# Shaping a nanobody against the phosphocarrier protein HPr

Target, bacterial HPr: MEFNLQIQNQAGLHARPAAMFAQKASSFKSNIMIFKEGKSANAKSIISIMGLGVKKGDNLLVKIDGPDAAAAGEALKKLVMDKFGEE

Starting nanobody (VHH): EVQLVESGGGLVKPGGSLRLSCAASGFTLSNHYMFWFRQAPGKEREFVSAIDPSGDTLYADSVKGRFTISRDNAKNSLYLQMNSLRAEDTAVYYCVTLMITPRSIPDYWGQGTLVTVSS

Modelled complex:
Amino acid sequence: MEFNLQIQNQAGLHARPAAMFAQKASSFKSNIMIFKEGKSANAKSIISIMGLGVKKGDNLLVKIDGPDAAAAGEALKKLVMDKFGEE
Amino acid sequence: EVQLVESGGGLVKPGGSLRLSCAASGFTLSNHYMFWFRQAPGKEREFVSAIDPSGDTLYADSVKGRFTISRDNAKNSLYLQMNSLRAEDTAVYYCVTLMITPRSIPDYWGQGTLVTVSS
Repeated sequence: MEFNLQIQNQAGLHARPAAMFAQKASSFKSNIMIFKEGKSANAKSIISIMGLGVKKGDNLLVKIDGPDAAAAGEALKKLVMDKFGEE
Repeated sequence: EVQLVESGGGLVKPGGSLRLSCAASGFTLSNHYMFWFRQAPGKEREFVSAIDPSGDTLYADSVKGRFTISRDNAKNSLYLQMNSLRAEDTAVYYCVTLMITPRSIPDYWGQGTLVTVSS
């Protein structure tokens, strides 16, 4: 399963947003990878996510493989749509 | 009470070095994600470096090879060794941590320490 996400929160995927993304991803059994401009990150690792340098407006490719991939995809889409609780 | 107190900032010539310190209280630093951020005058806060509980580190591309993050668990302290300093490194440097709970992930910031790199 794969889909694109555009990051729209002010902070991008740094510190607290990265932690929120990784915490949500870790609640699922599926393997979850995110990609930006030829770099990849394990979505369950805060440090890995932050290493991508994702900023507001950046587009990510999300790839999910596993038994709960559909549920994981919906949860991550919702988190990004809600802008990680930011304004 | 979580507190982070930075020190070690100052005025340094280009090419010089400084070592920043962050004394943590109210939590065990080695069990948490620790960060350095900086903010130059008129600019947004910028990620500099991170260290996770396992000791894995991350650096912004602009500081790789020049800056080194470390910690001293006995002193409950975080450090940033800054070498080959440039004028664009001039900023207030902040020590930051995240408190990860099942319901929320609040962040805590120190008051910052000023680093000025100037001839």

The site on HPr is largely helical. One stretch presents Ala15, Arg16, Ala19, Met20 and Gln23, and another presents Ile46, Ile47, Ser48, Met50 and Gly51. Loop residues Gln10, His14 and Ser45 and strand residue Lys39 complete it.

All structures and binding effects described here are computed, and none is measured. Numbering runs sequentially along each chain and follows no antibody scheme. Each trial modifies the parent sequence, the best design at that point, and its changes carry forward only where stated.

## Trial 1: p.Leu58Val/p.Leu98Lys

In the binder, CDR2 residue Leu58 rests on HPr Ile47, Met50 and Gly51, and CDR3 residue Leu98 on HPr Ala15 and Arg16. For this variant, predicted affinity declines sharply. No reliable binding mode emerges. Lysine may be repelled by HPr Arg16, although the two changes cannot be separated.

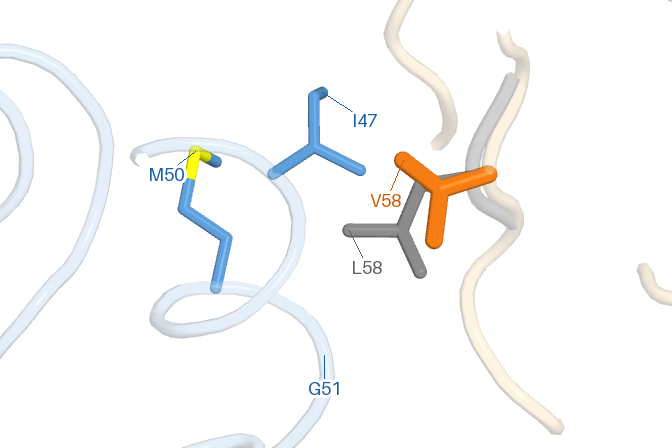
The p.Leu58Val change overlaid on the earlier pose, with the old side chain gray, the new one orange, and HPr Ile47, Met50 and Gly51 blue. The close-ups each come from a single predicted structure, whose polar contacts are dashed; some don't hold up in repeat predictions, and the text doesn't count them.

## Trial 2: p.Asn31Thr/p.Asp52Ser

Binder Asn31 in CDR1 has no lasting target contact, while Asp52 in CDR2 lies against HPr Ile47. The modelled binder is tighter than the parent sequence, and both changes carry forward. Ser52 keeps the contact and Thr31 makes none. Removing a charge beside a hydrophobic side chain plausibly helps, but neither change is tested alone.

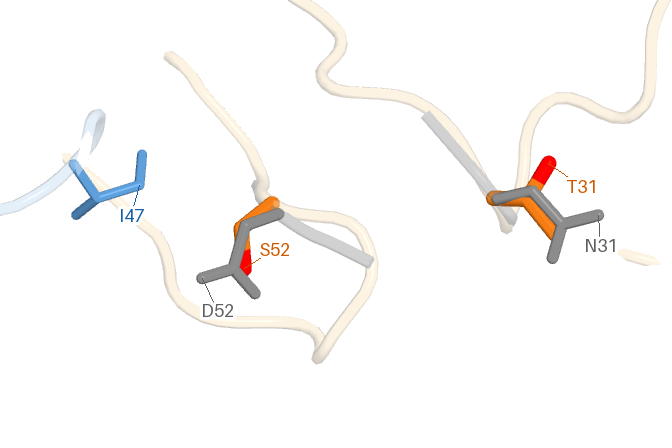
The p.Asn31Thr/p.Asp52Ser changes, with HPr Ile47.

## Trial 3: p.Ser52Ile/p.Leu98Phe/p.Asp107Ala

Binder Ser52 meets HPr Ile47, Leu98 meets HPr Ala15 and Arg16, and Asp107 in CDR3 grazes that arginine. The variant is predicted to lose much of its affinity. Its placement becomes uncertain, perhaps because the larger side chains at 52 and 98 crowd the interface.

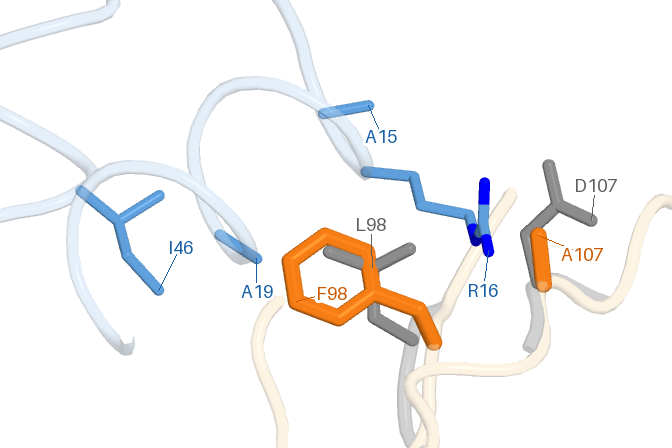
The p.Leu98Phe/p.Asp107Ala changes, with HPr Ala15, Arg16, Ala19 and Ile46.

## Trial 4: p.Ser54Asp/p.Asp56Glu

In the binder's CDR2, Ser54 has no stable partner and Asp56 only brushes HPr Ile47. For this variant, computed affinity holds steady. Asp54 stays free, and the longer Glu56 settles against HPr Ile47 without evident benefit.

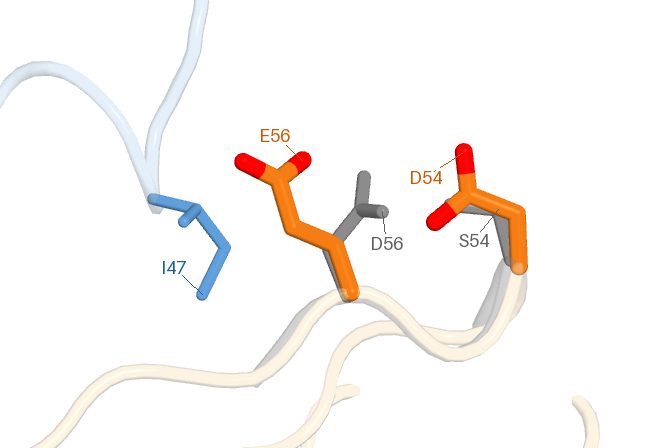
The p.Ser54Asp/p.Asp56Glu changes, with HPr Ile47.

## Trial 5: p.Ser52Gly/p.Asp56Glu

Binder Ser52 lies against HPr Ile47, which Asp56 just reaches. Binding is expected to be looser than in the parent sequence. Glu56 engages the isoleucine, but Gly52 loses it. Since Glu56 is tolerated in trial 4, glycine is the likelier cause in this setting.

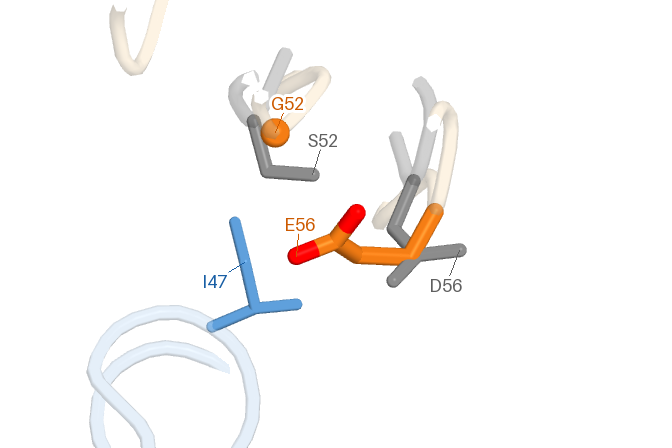
The p.Ser52Gly/p.Asp56Glu changes, with HPr Ile47.

## Trial 6: p.Leu58Phe/p.Leu98Met/p.Pro102Asp

Binder Leu58 now covers HPr Met50 and Gly51, Leu98 sits on HPr Ala15 and Arg16, and Pro102 in CDR3 skims HPr Gln23. The variant suffers a large predicted loss of affinity. No dependable complex forms in the model. A phenyl ring at 58 may be too bulky for the facing helix, though either other change could contribute.

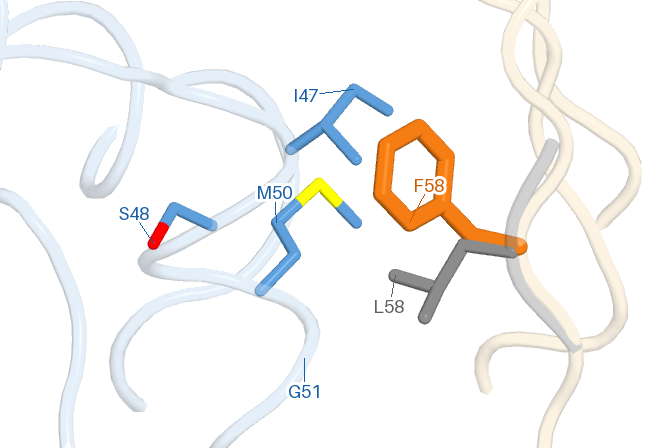
The p.Leu58Phe change overlaid on the earlier pose, with HPr Ile47, Ser48, Met50 and Gly51.

## Trial 7: p.Asp56Glu/p.Met99Glu/p.Ser104Arg

Binder Asp56 grazes HPr Ile47, while CDR3 residues Met99 and Ser104 have no regular target contact. For this variant, predicted affinity is about unchanged. None of the new side chains engages HPr, which may be why the added charges are tolerated. Elsewhere, binder framework residue Phe37 gains contact with HPr His14.

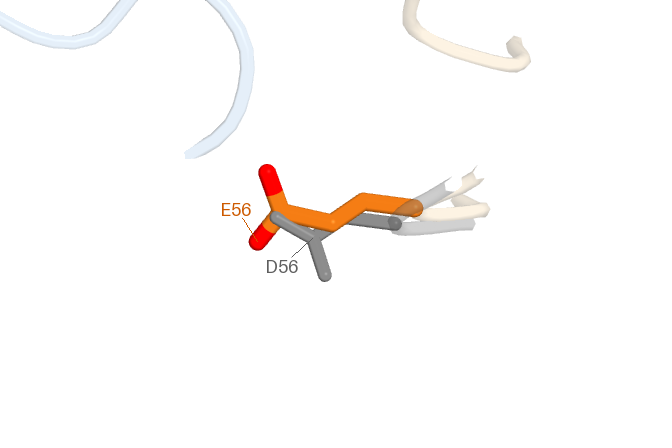
The p.Asp56Glu change, with no HPr residue near enough to draw.

## Trial 8: p.Asp56Glu/p.Pro106Ile

Binder Asp56 lightly touches HPr Ile47, and Pro106 in CDR3 has no steady partner. The modelled binder is on par with the parent sequence. Neither new residue holds a target contact. Binder Phe37 gains packing against HPr His14, and Asp107 against HPr Arg16, to no apparent advantage.

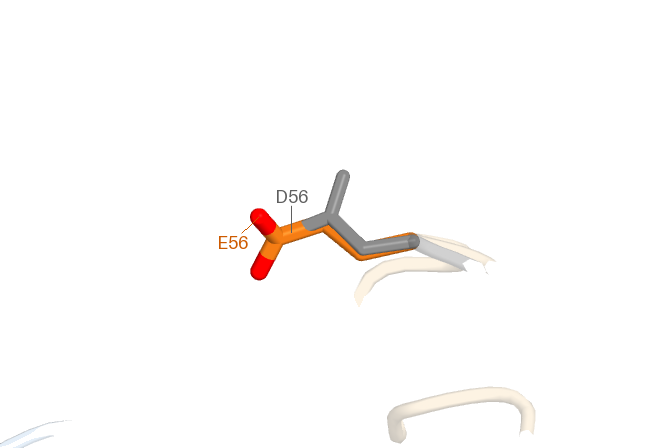
The p.Asp56Glu change, with HPr too distant to be drawn.

## Trial 9: p.Ser54Asp/p.Asp56Glu/p.Leu58Ala

Binder Ser54 is free of the target, Asp56 brushes HPr Ile47, and Leu58 covers HPr Met50 and Gly51. The variant is predicted to gain affinity, and all three changes carry forward.

Asp54 remains free, Glu56 rests on HPr Ile47, and Ala58 only skims HPr Ile47, Met50 and Gly51. In the binder framework, Phe37 meets HPr His14 and Asp61 forms a salt bridge with HPr Lys39. Trial 4 differs only in retaining Leu58, so alanine makes the difference in this background. Its small size may let the framework settle closer to the target.

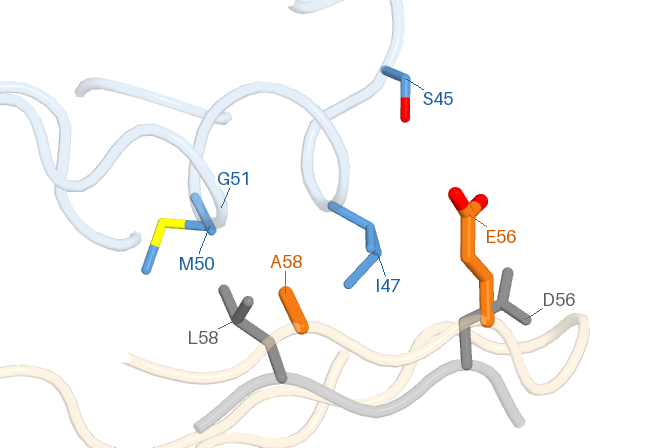
The p.Asp56Glu/p.Leu58Ala changes, with HPr Ser45, Ile47, Met50 and Gly51.

## Trial 10: p.Ile51Val/p.Ser52Val/p.Ile100Ser

Binder Ser52 contacts HPr Ile47, which Ile51 just reaches, and Ile100 in CDR3 grazes HPr Ala19, Gln23 and Ile46. For this variant, computed affinity falls steeply. The binder finds no convincing position. A branched residue may fit poorly at 52, or the two isoleucines may support their loops.

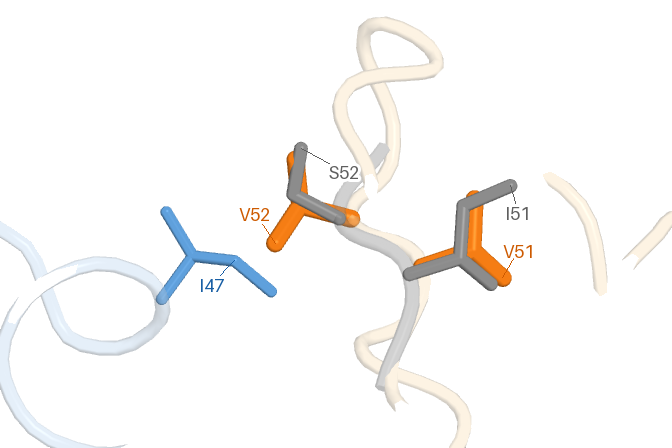
The p.Ile51Val/p.Ser52Val changes, with HPr Ile47.

## Trial 11: p.Ser52Gly/p.Ser104Arg/p.Pro106Ile

Binder Ser52 lies against HPr Ile47, while Ser104 and Pro106 lack lasting target contacts. Binding is expected to be tighter than in the parent sequence, and all three changes carry forward.

Gly52 only brushes HPr Ile47, binder Ala58 now presses against that residue, and Arg104 and Ile106 remain free. Binder Phe47 loses a contact with HPr His14. Glycine accompanies a decline in trial 5, so its effect may depend on neighbors such as Ala58, or the CDR3 changes may help indirectly. The contacts do not settle this.

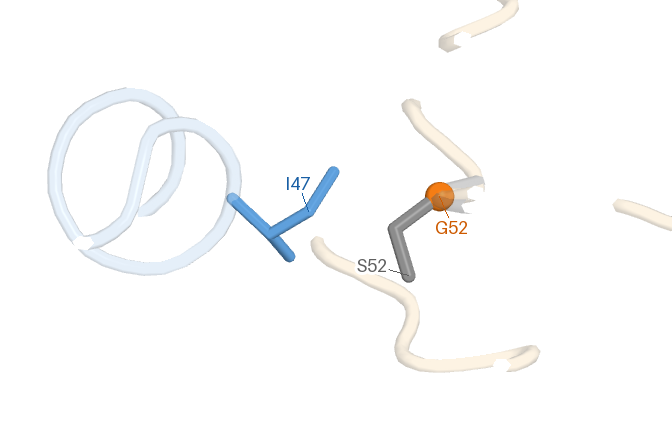
The p.Ser52Gly change, with HPr Ile47.

## Trial 12: p.Phe35Tyr/p.Ile105Thr

Binder Phe35 in CDR1 spans HPr Ala15 and Met50, and Ile105 in CDR3 lies along HPr Arg16, Ala19 and Met20. The variant is predicted to lose affinity heavily. No trustworthy pose remains. Both changes bring a hydroxyl to largely nonpolar contacts, where shedding its water is probably costly.

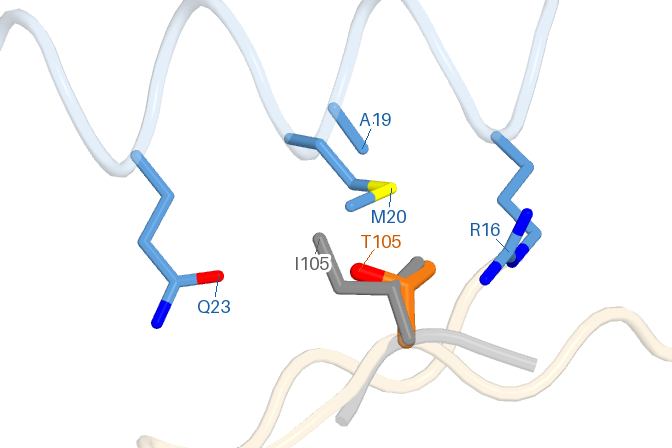
The p.Ile105Thr change, with HPr Arg16, Ala19, Met20 and Gln23.

## Trial 13: p.Thr57Val/p.Ala58Leu/p.Pro102His

Binder Ala58 rests on HPr Ile47, which Thr57 grazes, and Pro102 skims HPr Gln23. For this variant, modelled affinity declines greatly. Leu58 covers HPr Ile47, Met50 and Gly51, binder Ile105 gains HPr Gln23, and Val57 and His102 hold no contacts. Broader packing at 58 thus need not help. Trial 9 points to leucine as a cause, though the other changes may share the cost.

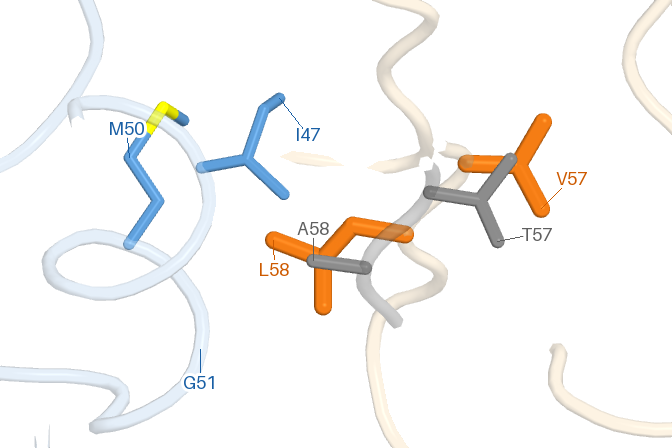
The p.Thr57Val/p.Ala58Leu changes, with HPr Ile47, Met50 and Gly51.

## Trial 14: p.Ala58Lys/p.Pro102Ser/p.Ile105Ala

Binder Ala58 meets HPr Ile47, Pro102 brushes HPr Gln23, and Ile105 covers HPr Arg16, Ala19 and Met20. Predicted binding is far looser than in the parent sequence. The complex is poorly defined. Lysine may be too long and polar for position 58, and alanine probably leaves a gap at 105.

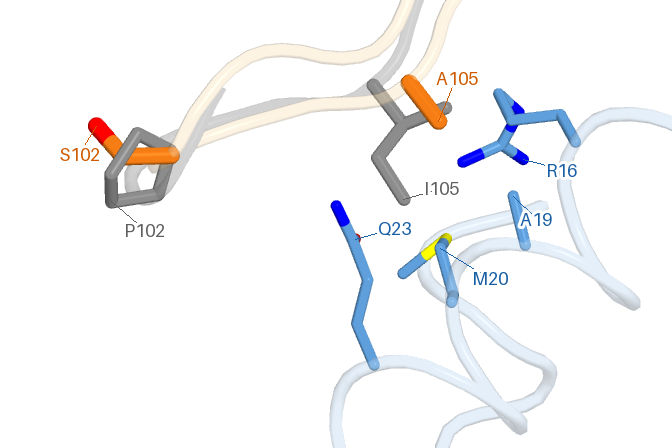
The p.Pro102Ser/p.Ile105Ala changes, with HPr Arg16, Ala19, Met20 and Gln23.

## Trial 15: p.Tyr33Phe/p.Thr57Ile/p.Ile100Val

Binder Tyr33 in CDR1 lies on HPr Ile46 and Ile47. Binder Thr57 grazes the latter, and Ile100 skims HPr Ala19, Gln23 and Ile46. The variant loses computed affinity. Phe33 and Ile57 keep the earlier contacts, Val100 brushes only HPr Gln23, and binder Phe37 gains HPr Met50. The missing hydroxyl or the shorter residue at 100 may matter, but the contacts give no clear explanation.

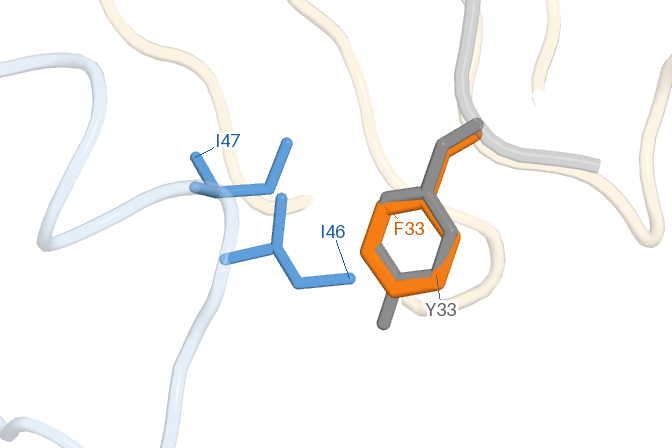
The p.Tyr33Phe change, with HPr Ile46 and Ile47.

## Trial 16: p.Phe35Arg/p.Thr57Ser/p.Leu98Tyr

Binder Phe35 and Leu98 share HPr Ala15 and reach HPr Met50 and Arg16, respectively, while Thr57 lightly touches HPr Ile47. For this variant, predicted affinity drops sharply. No credible arrangement is found. A charge at 35 and a large ring at 98 could each disrupt the packing around HPr Ala15.

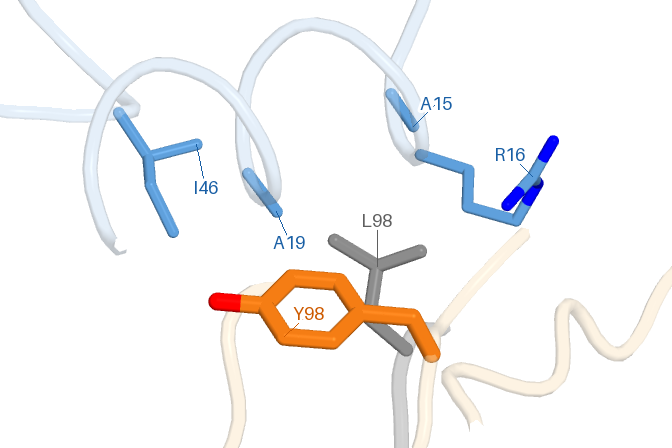
The p.Leu98Tyr change overlaid on the earlier pose, with HPr Ala15, Arg16, Ala19 and Ile46.

## Trial 17: p.Phe35Tyr/p.Ile51Ser/p.Glu56His

Binder Phe35 bridges HPr Ala15 and Met50, and Glu56 rests on HPr Ile47, which Ile51 grazes. The modelled binder is much looser than the parent sequence. Its contacts cannot be assigned reliably. Tyr35 recurs from trial 12, casting suspicion on its hydroxyl, although serine at 51 could also unsettle CDR2.

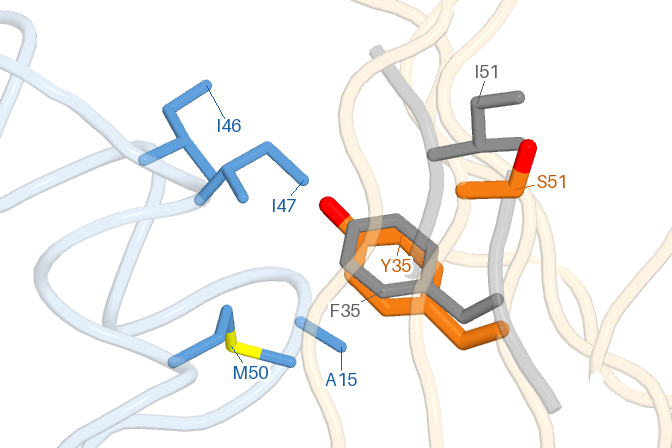
The p.Phe35Tyr/p.Ile51Ser changes, with HPr Ala15, Ile46, Ile47 and Met50.

## Trial 18: p.Leu98Trp/p.Ile105Asp

Binder Leu98 contacts HPr Ala15 and Arg16, and Ile105 contacts HPr Arg16, Ala19 and Met20. The variant is expected to lose much of its affinity. It adopts no well-defined pose. Tryptophan may overfill its space, and aspartate probably suits HPr Ala19 and Met20 poorly despite the nearby arginine.

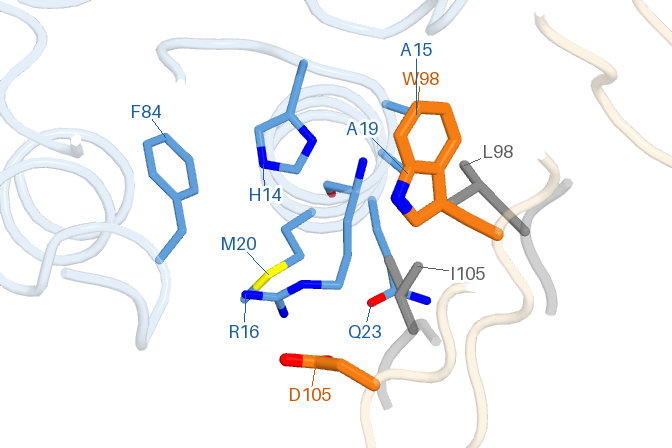
The p.Leu98Trp/p.Ile105Asp changes overlaid on the earlier pose, with HPr His14, Ala15, Arg16, Ala19, Met20, Gln23 and Phe84.

## The resulting design

The best design comes from trial 11: EVQLVESGGGLVKPGGSLRLSCAASGFTLSTHYMFWFRQAPGKEREFVSAIGPDGETAYADSVKGRFTISRDNAKNSLYLQMNSLRAEDTAVYYCVTLMITPRRIIDYWGQGTLVTVSS

It differs from the start by p.Asn31Thr/p.Asp52Gly/p.Ser54Asp/p.Asp56Glu/p.Leu58Ala/p.Ser104Arg/p.Pro106Ile. Its predicted binding is far better than that of the starting nanobody, and its interface is modelled with confidence.

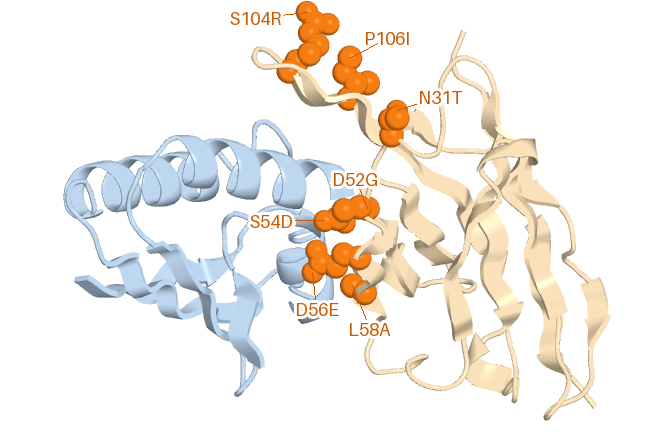
The final complex, with HPr pale blue, the binder pale orange, and side chains that differ from the start as orange spheres.

## What HPr wants from a binder

The predictions favor a hydrophobic face fitted to both helical stretches. Binder Tyr33 covers HPr Ile46 and Ile47, and binder Phe35, Phe37 and Phe47 together cover HPr His14, Ala15 and Met50. The binder's aliphatic Leu98 and Ile105 follow the helix from HPr Ala15 to Met20. Polar links join the backbone of binder Thr101 to HPr Gln23 by a hydrogen bond, and binder Asp61 to HPr Lys39 by a salt bridge.

Near HPr Ile47, the predictions favor small CDR2 residues, most clearly alanine at 58. Position 52 appears to suit serine or, depending on the surrounding sequence, glycine. Charge is tolerated at binder positions 54, 56 and 104.

The predictions argue against polar groups at binder position 35, aromatic or charged replacements at 98, small or polar residues at 105, branched hydrophobic residues at 52, and bulk at 58. These cautions are inferred from combined changes, but every variant that replaces Phe35, Leu98 or Ile105 is predicted to bind far more weakly.